The target is a DUF222 domain-containing protein from Actinomycetes, and the sequence here may be just one domain of it. The site is an acidic helical surface with loop residues beside it, and the binder is a 125-residue nanobody.

Target sequence: MAETSPIRAVSSAPPQHQQQQQQQQQQQQQQQPSTSAAAYARAQADLVAALTGTAPVPPGFDPDRIEIARNALLRKRAGEIARHWPRLRAELGEGFQVEFAEWAAHRPTGGAWRDGWDFARSLRARAVLTGIAAQELVERELLFRYDGTRPPRRRRAPGMARVNGHLLVQIAGHIRLFRL

Starting nanobody: QVQLVESGGGLVQAGGSLRLACIASGRTSRLYYMAWFRQAPGKEREFVAAIRRISGKAYYGESVKGRFTISRDNAKNTVYLQMNRLKPEDTAVYFCAAIPRFSKNTDDAEVYDFWGQGTQVTVSS

Co-folded model of the target and the binder:
């Protein structure tokens, strides 16, 4: 449910420069008396970015071990999404983890609920979201408003949508299905 | 049930090109991979290329990598095999195959449920 990733790597980084004409000399800032804490924070951020696939592997790290860790994190993310998006998981079957991992390889997490939403929307955009997974997305879209960046918010107004030969109607947080 | 029909085979001189097509019909929305295999007389069936429906990721046998390209049109349920720089060794019957589930062994003919009748490709020297 948090808007930021559990790691909070880049989107919440401290502002570099309310005080900082000097910011363009990153190496000099690392040499200031307070710079050991700042240097450590930057090294940690660089490692997190590499683990999420959004930056190169930092110097001093084994790329093969980083890749192993990245893959383990992607598997964990996929498992967490499956709990929030069980029909998406079921529809893709044994391929769910691989399909998600490839899609998410360079995408930081926004939390399991949002990650599954973004992933499902990407499948719909490519016309490959089908069956019970397509219905799951439509139901979430009818119940919640989600703009891709902020946490989903429950819709207050009723709505309806079609999927898989059914009409789905949402009133007061309840969905009814009608075969067409 | 899924039916697969290949087309585009024929006779071509070495160095030439051909484009094969495989049209899927029936319950095609659940096909996970579509692939090409080939079989020369007296030889076992050989993996040529596969494409995964969800991601569009393509896989190639070593003997054709760099010369052949697999692609698909999901709206037409059609998979294409563009074959460039053909060699006499590419002479074979080319089969389209499909599987309705994820598999790690997409280069293994035994995992494929549906097969076309094949189309002959002959590359003359």
């Amino acid at each position: 449910m948090a808007e930021t990733s559990p790691i909070r790597a880049v989107s919440s980084a401290p502002p570099q420069h309310q005080q900082q004409q000097q910011q363009q000399q990153q190496q000099q800032q690392q040499q200031q008396p307070s710079t050991s804490a700042a240097a450590y924070a930057r090294a940690q951020a660089d490692l997190v970015a590499a683990l999420t696939g959004t930056a190169p592997v930092p110097p001093g790290f084994d790329p093969d071990r980083i890749e192993i860790a990245r893959n383990a994190l992607l598997r964990k993310r996929a498992g967490e999404i499956a709990r929030h998006w069980p029909r998406l998981r079921a529809e893709l079957g044994e391929g769910f983890q691989v399909e998600f991992a490839e899609w998410a390889a360079h995408r930081p997490t926004g939390g399991a609920w949002r990650d599954g939403w973004d992933f499902a929307r990407s499948l719909r955009a490519r016309a490959v979201l089908t069956g019970i997974a397509a219905q799951e997305l439509v139901e979430r879209e009818l119940l919640f408003r989600y703009d891709g960046t902020r946490p989903p918010r429950r819709r207050r107004a009723p709505g309806m949508a079609r999927v898989n030969g059914h009409l789905l109607v949402q009133i007061a947080g309840h969905i009814r299905l009608f075969r067409l | 049930q899924v039916q697969l029909v290949e087309s585009g085979g024929g006779l071509v001189q070495a160095g030439g090109s051909l484009r094969l097509a495989c049209i899927a019909s029936g319950r095609t929305s659940r096909l996970y991979y579509m692939a090409w295999f080939r079989q020369a007389p007296g030889k076992e069936r050989e993996f040529v290329a596969a494409i995964r429906r969800i991601s569009g990721k393509a896989y190639y046998g070593e003997s054709v990598k760099g010369r052949f390209t697999i692609s698909r049109d999901n709206a037409k349920n059609t998979v294409y095999l563009q074959m460039n720089r053909l060699k006499p060794e590419d002479t074979a019957v080319y089969f389209c195959a499909a599987i309705p589930r994820f598999s790690k062994n997409t280069d293994d003919a035994e995992v494929y449920d549906f097969w076309g009748q094949g189309t002959q490709v002959t590359v003359s020297s």

All structures here are computed, and each verdict on binding comes from a prediction about the interface, not from a measurement. Numbering is sequential along each chain and follows no antibody scheme.

At the start, the binder's Tyr32 (CDR1) hydrogen-bonds to the target's Glu99. In CDR2, Arg52 forms salt bridges with the target's Glu99 and Glu102, Lys57 also pairs with Glu102, and Ile54 lies against the target's Glu99 and Val128, with a backbone hydrogen bond to Arg126. The binder's Phe102 (CDR3) rests on the target's Glu94, Gly95 and Val98. Each round edits the best design so far, called the reference.

## Round 1: CDR2 and CDR3

Arg53His, Ile54Val and Phe102Tyr are evaluated together, and the predicted effect on binding is unfavorable. His53 settles against the target's Val128, which Arg53 only grazes, while the shorter Val54 loses that contact. Tyr102 leaves the target's Glu94 and hydrogen-bonds to Glu99. The binder's Tyr32 lets go of Glu99 and bonds to the target's Leu92 backbone instead. The new hydroxyl may be competing with Tyr32, though no edit is isolated. The starting design stays the reference.

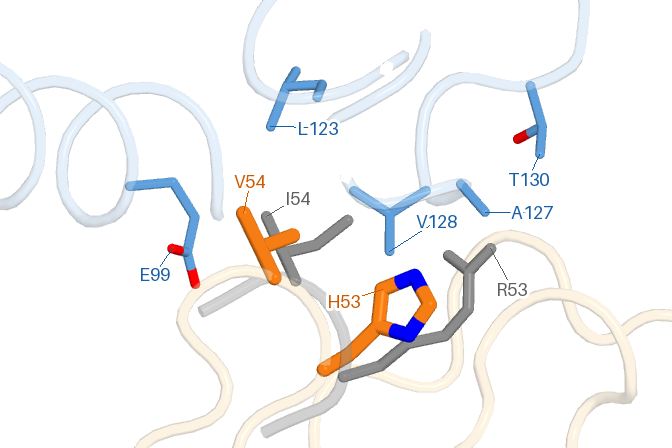
Ile54Val and Arg53His near the target's Glu99, Val128 and Thr130, with old side chains gray, new ones orange and target residues blue. Here and below, any dashes link polar atoms that lie close in one sampled model; some don't hold up in repeat predictions, and the text doesn't count them.

## Round 2: all three CDRs

Consider Tyr32Asp, Arg53Asn and Phe102Arg. Relative to the reference, predicted affinity is sharply lowered. The binder cannot be placed reliably, so there are no new contacts to read. Asp32 would put a negative charge by the target's Glu99, and Arg102 removes a ring suited to lying flat over its Gly95.

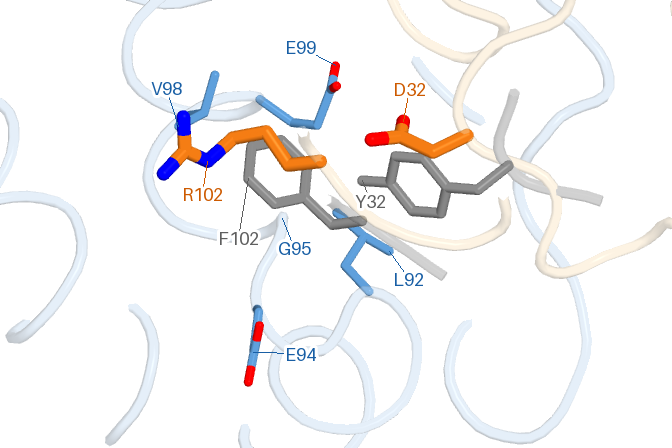
Phe102Arg and Tyr32Asp with the target's Glu94, Gly95, Val98 and Glu99.

## Round 3: CDR1 and CDR2

Tyr32Ala, Arg52His, Ile54Trp and Ser55Tyr versus the reference: predicted binding is far worse, with no dependable binding mode. Alanine cannot replace the tyrosine's hydrogen bond to the target's Glu99, and histidine is shorter than arginine and mostly uncharged. Extra bulk at 54 and 55 may add crowding.

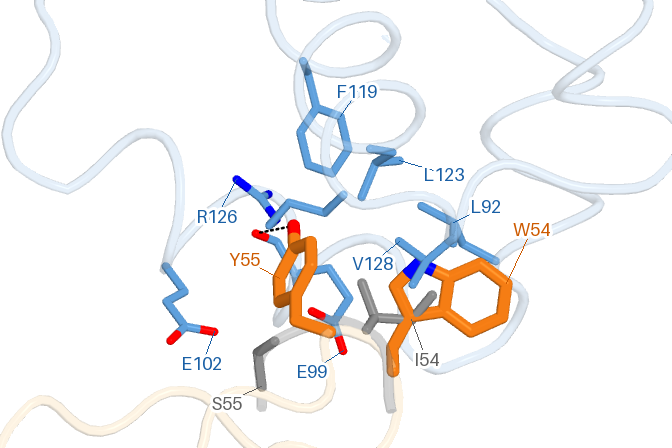
Ile54Trp and Ser55Tyr with the target's Glu99, Arg126 and Val128.

## Round 4: CDR1 and CDR2

The set Tyr32Arg, Arg52Lys, Arg53Trp and Ser55Tyr is predicted to be very unfavorable for binding, and its placement is uncertain. Lys52 keeps the charge but lacks the broad guanidinium group that probably helps arginine span the target's Glu99 and Glu102. The accompanying edits could matter just as much.

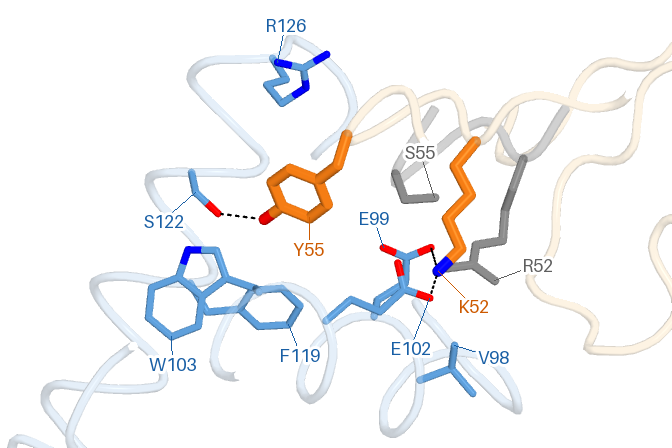
Ser55Tyr and Arg52Lys with the target's Glu99, Glu102 and Arg126.

## Round 5: CDR1 and CDR3

If the binder is given Arg30Lys, Ile99Leu and Thr106Pro, it is predicted to bind the target better. Arg30 only skims the target's Glu91, whereas Lys30 forms a salt bridge with it. Binder positions 99 and 106 make no consistent target contact before or after. The new charge pair is the most visible explanation, although the CDR3 edits could help by shaping their loop. All three carry forward into the new reference.

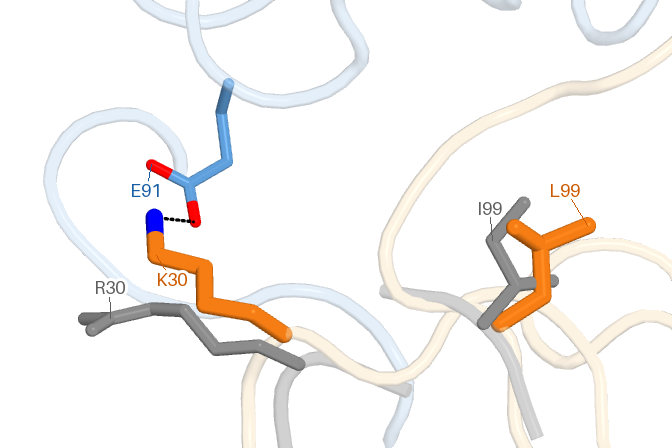
Arg30Lys and Ile99Leu, with the target's Glu91.

## Round 6: all three CDRs

Once Tyr32His, Arg52Lys, Ser55Tyr and Phe102Arg are made, the predicted interaction is severely undermined, and the complex cannot be modelled with confidence. His32 can still hydrogen-bond but has less reach than tyrosine. The grip on the target's Glu99 and the aromatic cover over its Val98 may both suffer.

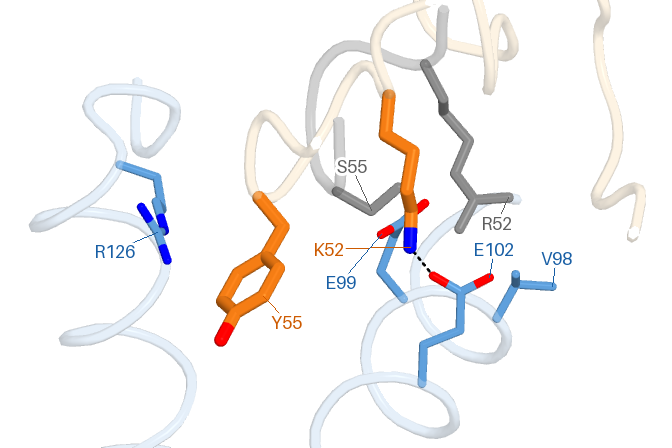
Ser55Tyr and Arg52Lys beside the target's Val98, Glu99, Glu102 and Arg126.

## Round 7: CDR2 and CDR3

Ile54Leu, Ser55Gly and Phe102Ile are assessed together, and the prediction for binding is strongly unfavorable. No reliable arrangement emerges, even with the binder's Tyr32 and Arg52 intact. Both hydrophobic positions stay hydrophobic, so shape may matter against the target's Gly95 and Val128, or Gly55 may loosen CDR2.

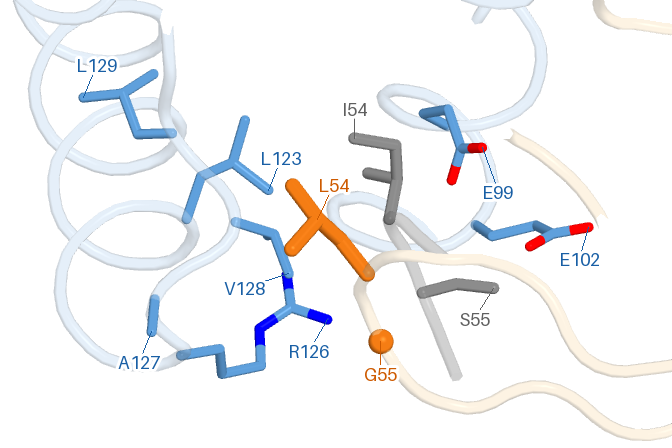
Ile54Leu and Ser55Gly, laid onto the earlier design's pose, with the target's Glu99, Arg126 and Val128.

## Round 8: all three CDRs

Take Tyr32Ile, Arg52Ala and Phe102Leu. Computed affinity falls far below the reference's, and the binder finds no convincing position. Neither Ile32 nor Ala52 offers a polar side chain to the target's Glu99, a plausible cost at such an acidic site.

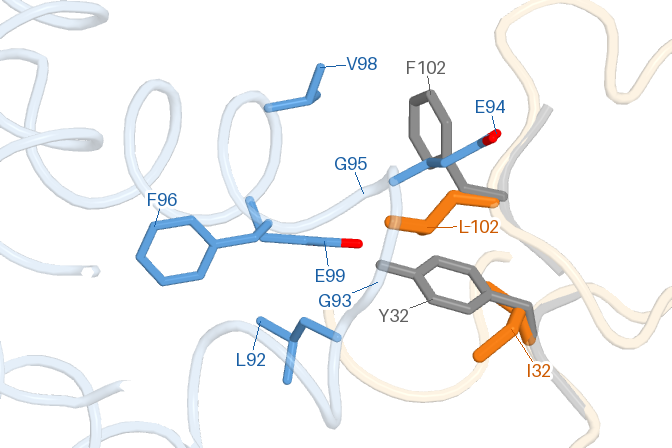
Phe102Leu and Tyr32Ile, laid onto the earlier design's pose, with the target's Gly95, Val98 and Glu99.

## Round 9: CDR2 and CDR3

With Arg52Tyr, Ile54Leu, Lys57Gly and Phe102Tyr, predicted binding comes out much worse than the reference's. The modelled placement is unreliable, but the edits remove the positive charges that pair with the target's Glu102, which probably contributes.

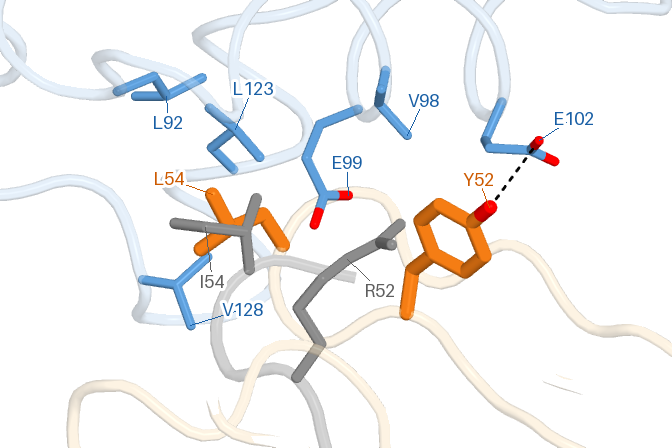
Ile54Leu and Arg52Tyr with the target's Glu99, Glu102 and Val128.

## Round 10: CDR2

Arg52Glu, Ile54Ala and Ser55Trp together are expected to be highly unfavorable for binding. No trustworthy complex results. Glu52 would face the target's Glu99 and Glu102 with their own charge, and Ala54 is probably too short to reach its Val128.

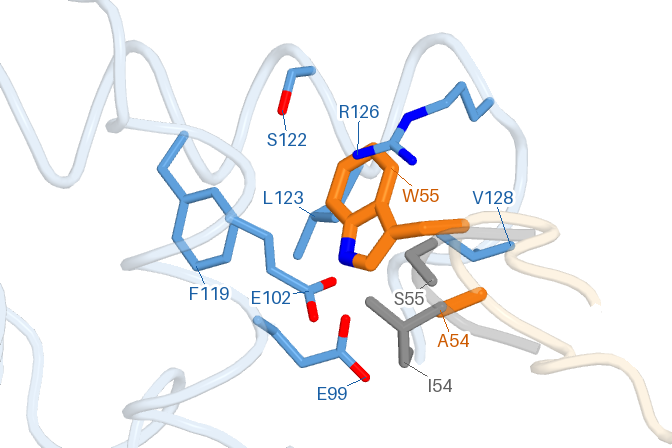
Ile54Ala and Ser55Trp, laid onto the earlier design's pose, with the target's Glu99, Arg126 and Val128.

## Round 11: CDR1 and CDR2

Given Tyr32Arg, Arg53Gly, Ile54Val and Ser55Lys, the binder is predicted to bind far worse, with its position left unresolved. In the current reference, Arg53 lies against the target's Val128 and hydrogen-bonds to its backbone. Glycine removes that side chain, and Lys55 could be repelled by the target's Arg126.

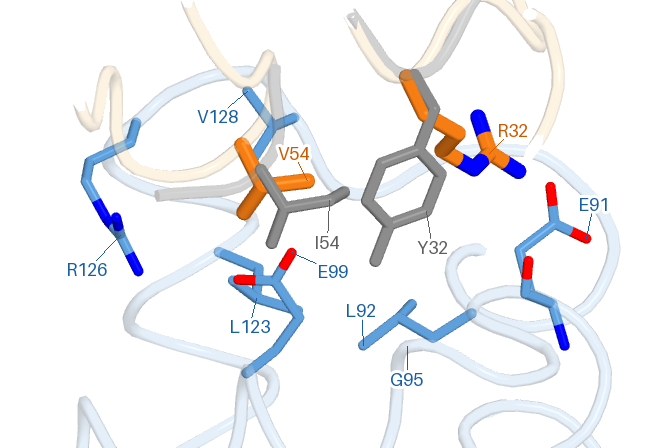
Tyr32Arg and Ile54Val, laid onto the earlier design's pose, with the target's Glu91, Glu99 and Val128.

## Round 12: all three CDRs

After Tyr32Glu, Arg52Thr, Ser55Gly and Phe102Ser, the computed interaction is greatly weakened, and no credible binding geometry remains. Likely reasons are the acid placed beside the target's Glu99, the loss of Arg52's salt bridges, and a serine too small to cover the target's Gly95 and Val98.

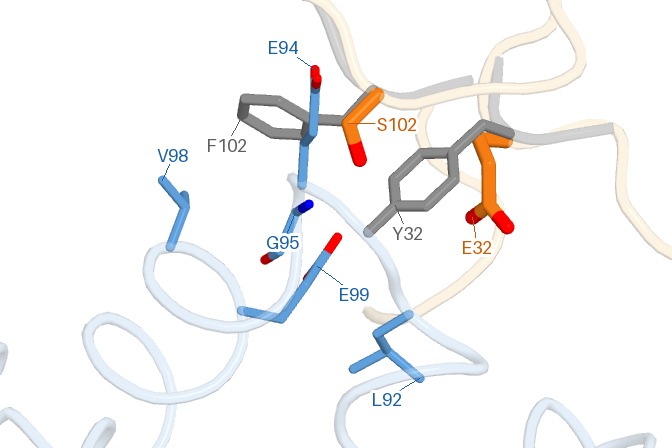
Phe102Ser and Tyr32Glu, laid onto the earlier design's pose, with the target's Gly95, Val98 and Glu99.

## Round 13: CDR1 and CDR3

Ser29Asp, Met34Thr, Asp108Ser and Asp113Leu are evaluated together, and the predicted effect on binding is favorable. Ser29 has no lasting target contact, while Asp29 rests against the target's Thr130 but also brings a like charge near Glu91. The other edited positions stay out of steady contact, and the binder's Ile54 now also reaches the target's Leu92.

These contacts only partly explain the result. Removing the CDR3 acids makes the binder less negative overall, which may suit this site. All four edits carry forward into the new reference.

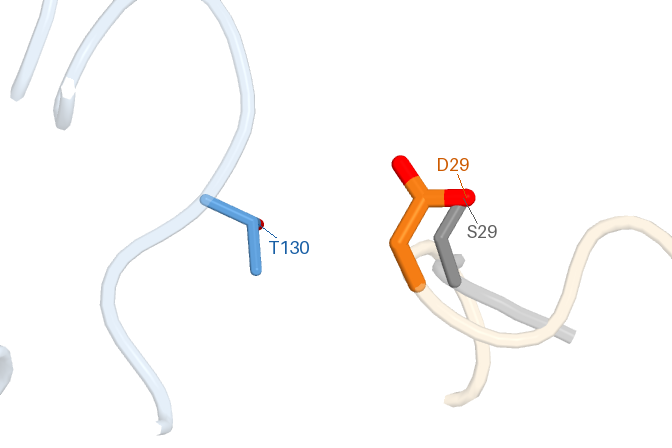
Ser29Asp with the target's Thr130.

## Round 14: CDR1 and CDR2

Consider Lys30Ile, Tyr32Arg and Ile54Leu. Relative to the reference, predicted affinity is lowered. Ile30 loses the salt bridge to the target's Glu91, and Arg32 bonds to that residue's backbone instead of holding Glu99. Leu54 keeps the isoleucine's contacts and adds the target's Leu123. The binder's Arg53 trades its hydrogen bond to the target's Val128 for simple packing, and framework Arg72 comes near the like-charged Arg126 of the target. The polar losses seem to outweigh the added packing.

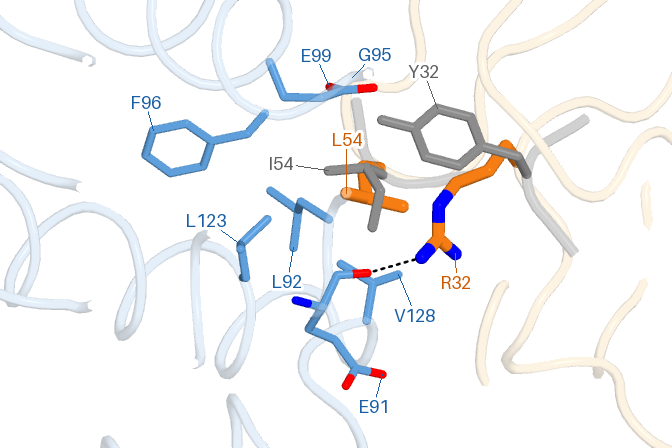
Ile54Leu and Tyr32Arg with the target's Glu91, Glu99, Leu123 and Val128.

## Round 15: CDR1 and CDR2

Tyr32Lys, Ile54Trp and Ser55Tyr versus the reference: predicted binding is far worse, and the binder cannot be positioned with any certainty. Ile54 and Ser55 each make a backbone hydrogen bond with the target's Arg126 in the reference, and large rings may push that turn away. Lys32 also gives up the ring that leans on the target's Glu99.

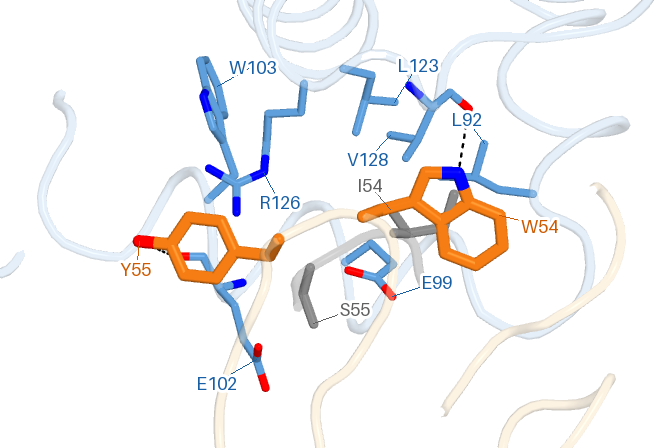
Ile54Trp and Ser55Tyr with the target's Leu92, Glu99, Arg126 and Val128.

## The resulting design

The best design comes from round 13 and carries Ser29Asp, Arg30Lys, Met34Thr, Ile99Leu, Thr106Pro, Asp108Ser and Asp113Leu. It is predicted to bind far better than the start, with moderate confidence in the modelled interface.

Final nanobody: QVQLVESGGGLVQAGGSLRLACIASGRTDKLYYTAWFRQAPGKEREFVAAIRRISGKAYYGESVKGRFTISRDNAKNTVYLQMNRLKPEDTAVYFCAALPRFSKNPDSAEVYLFWGQGTQVTVSS

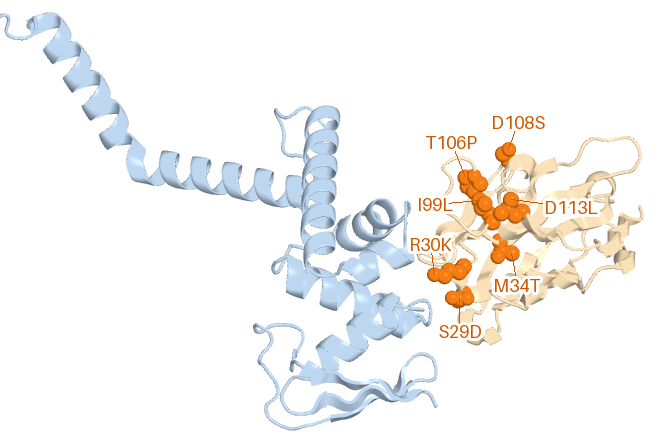
The whole final complex, with the target pale blue, the binder pale orange and side chains that differ from the start as orange spheres.

## What this target wants

The predictions favor positive side chains facing the target's glutamates: Arg52 at Glu99 and Glu102, Lys57 at Glu102, and Lys30 at Glu91. They favor tyrosine at binder position 32, where ring and hydroxyl both engage Glu99, and Phe102 over the target's Glu94, Gly95 and Val98.

Toward the target's loop, they favor a medium-sized hydrophobe, Ile54, against Leu92 and Val128, and a small Ser55 beside Arg126. The binder's Arg53 and framework Asn74 hydrogen-bond to the backbone of the target's Val128 and Arg126, respectively.

They disfavor acids at binder positions 32 and 52, bulky rings at 54 and 55, and giving up the binder's Phe102. Because edits always come in groups, these preferences are inferences. Every set that alters the starting core loses ground, while the predicted gains come from the interface rim and from positions without steady target contact.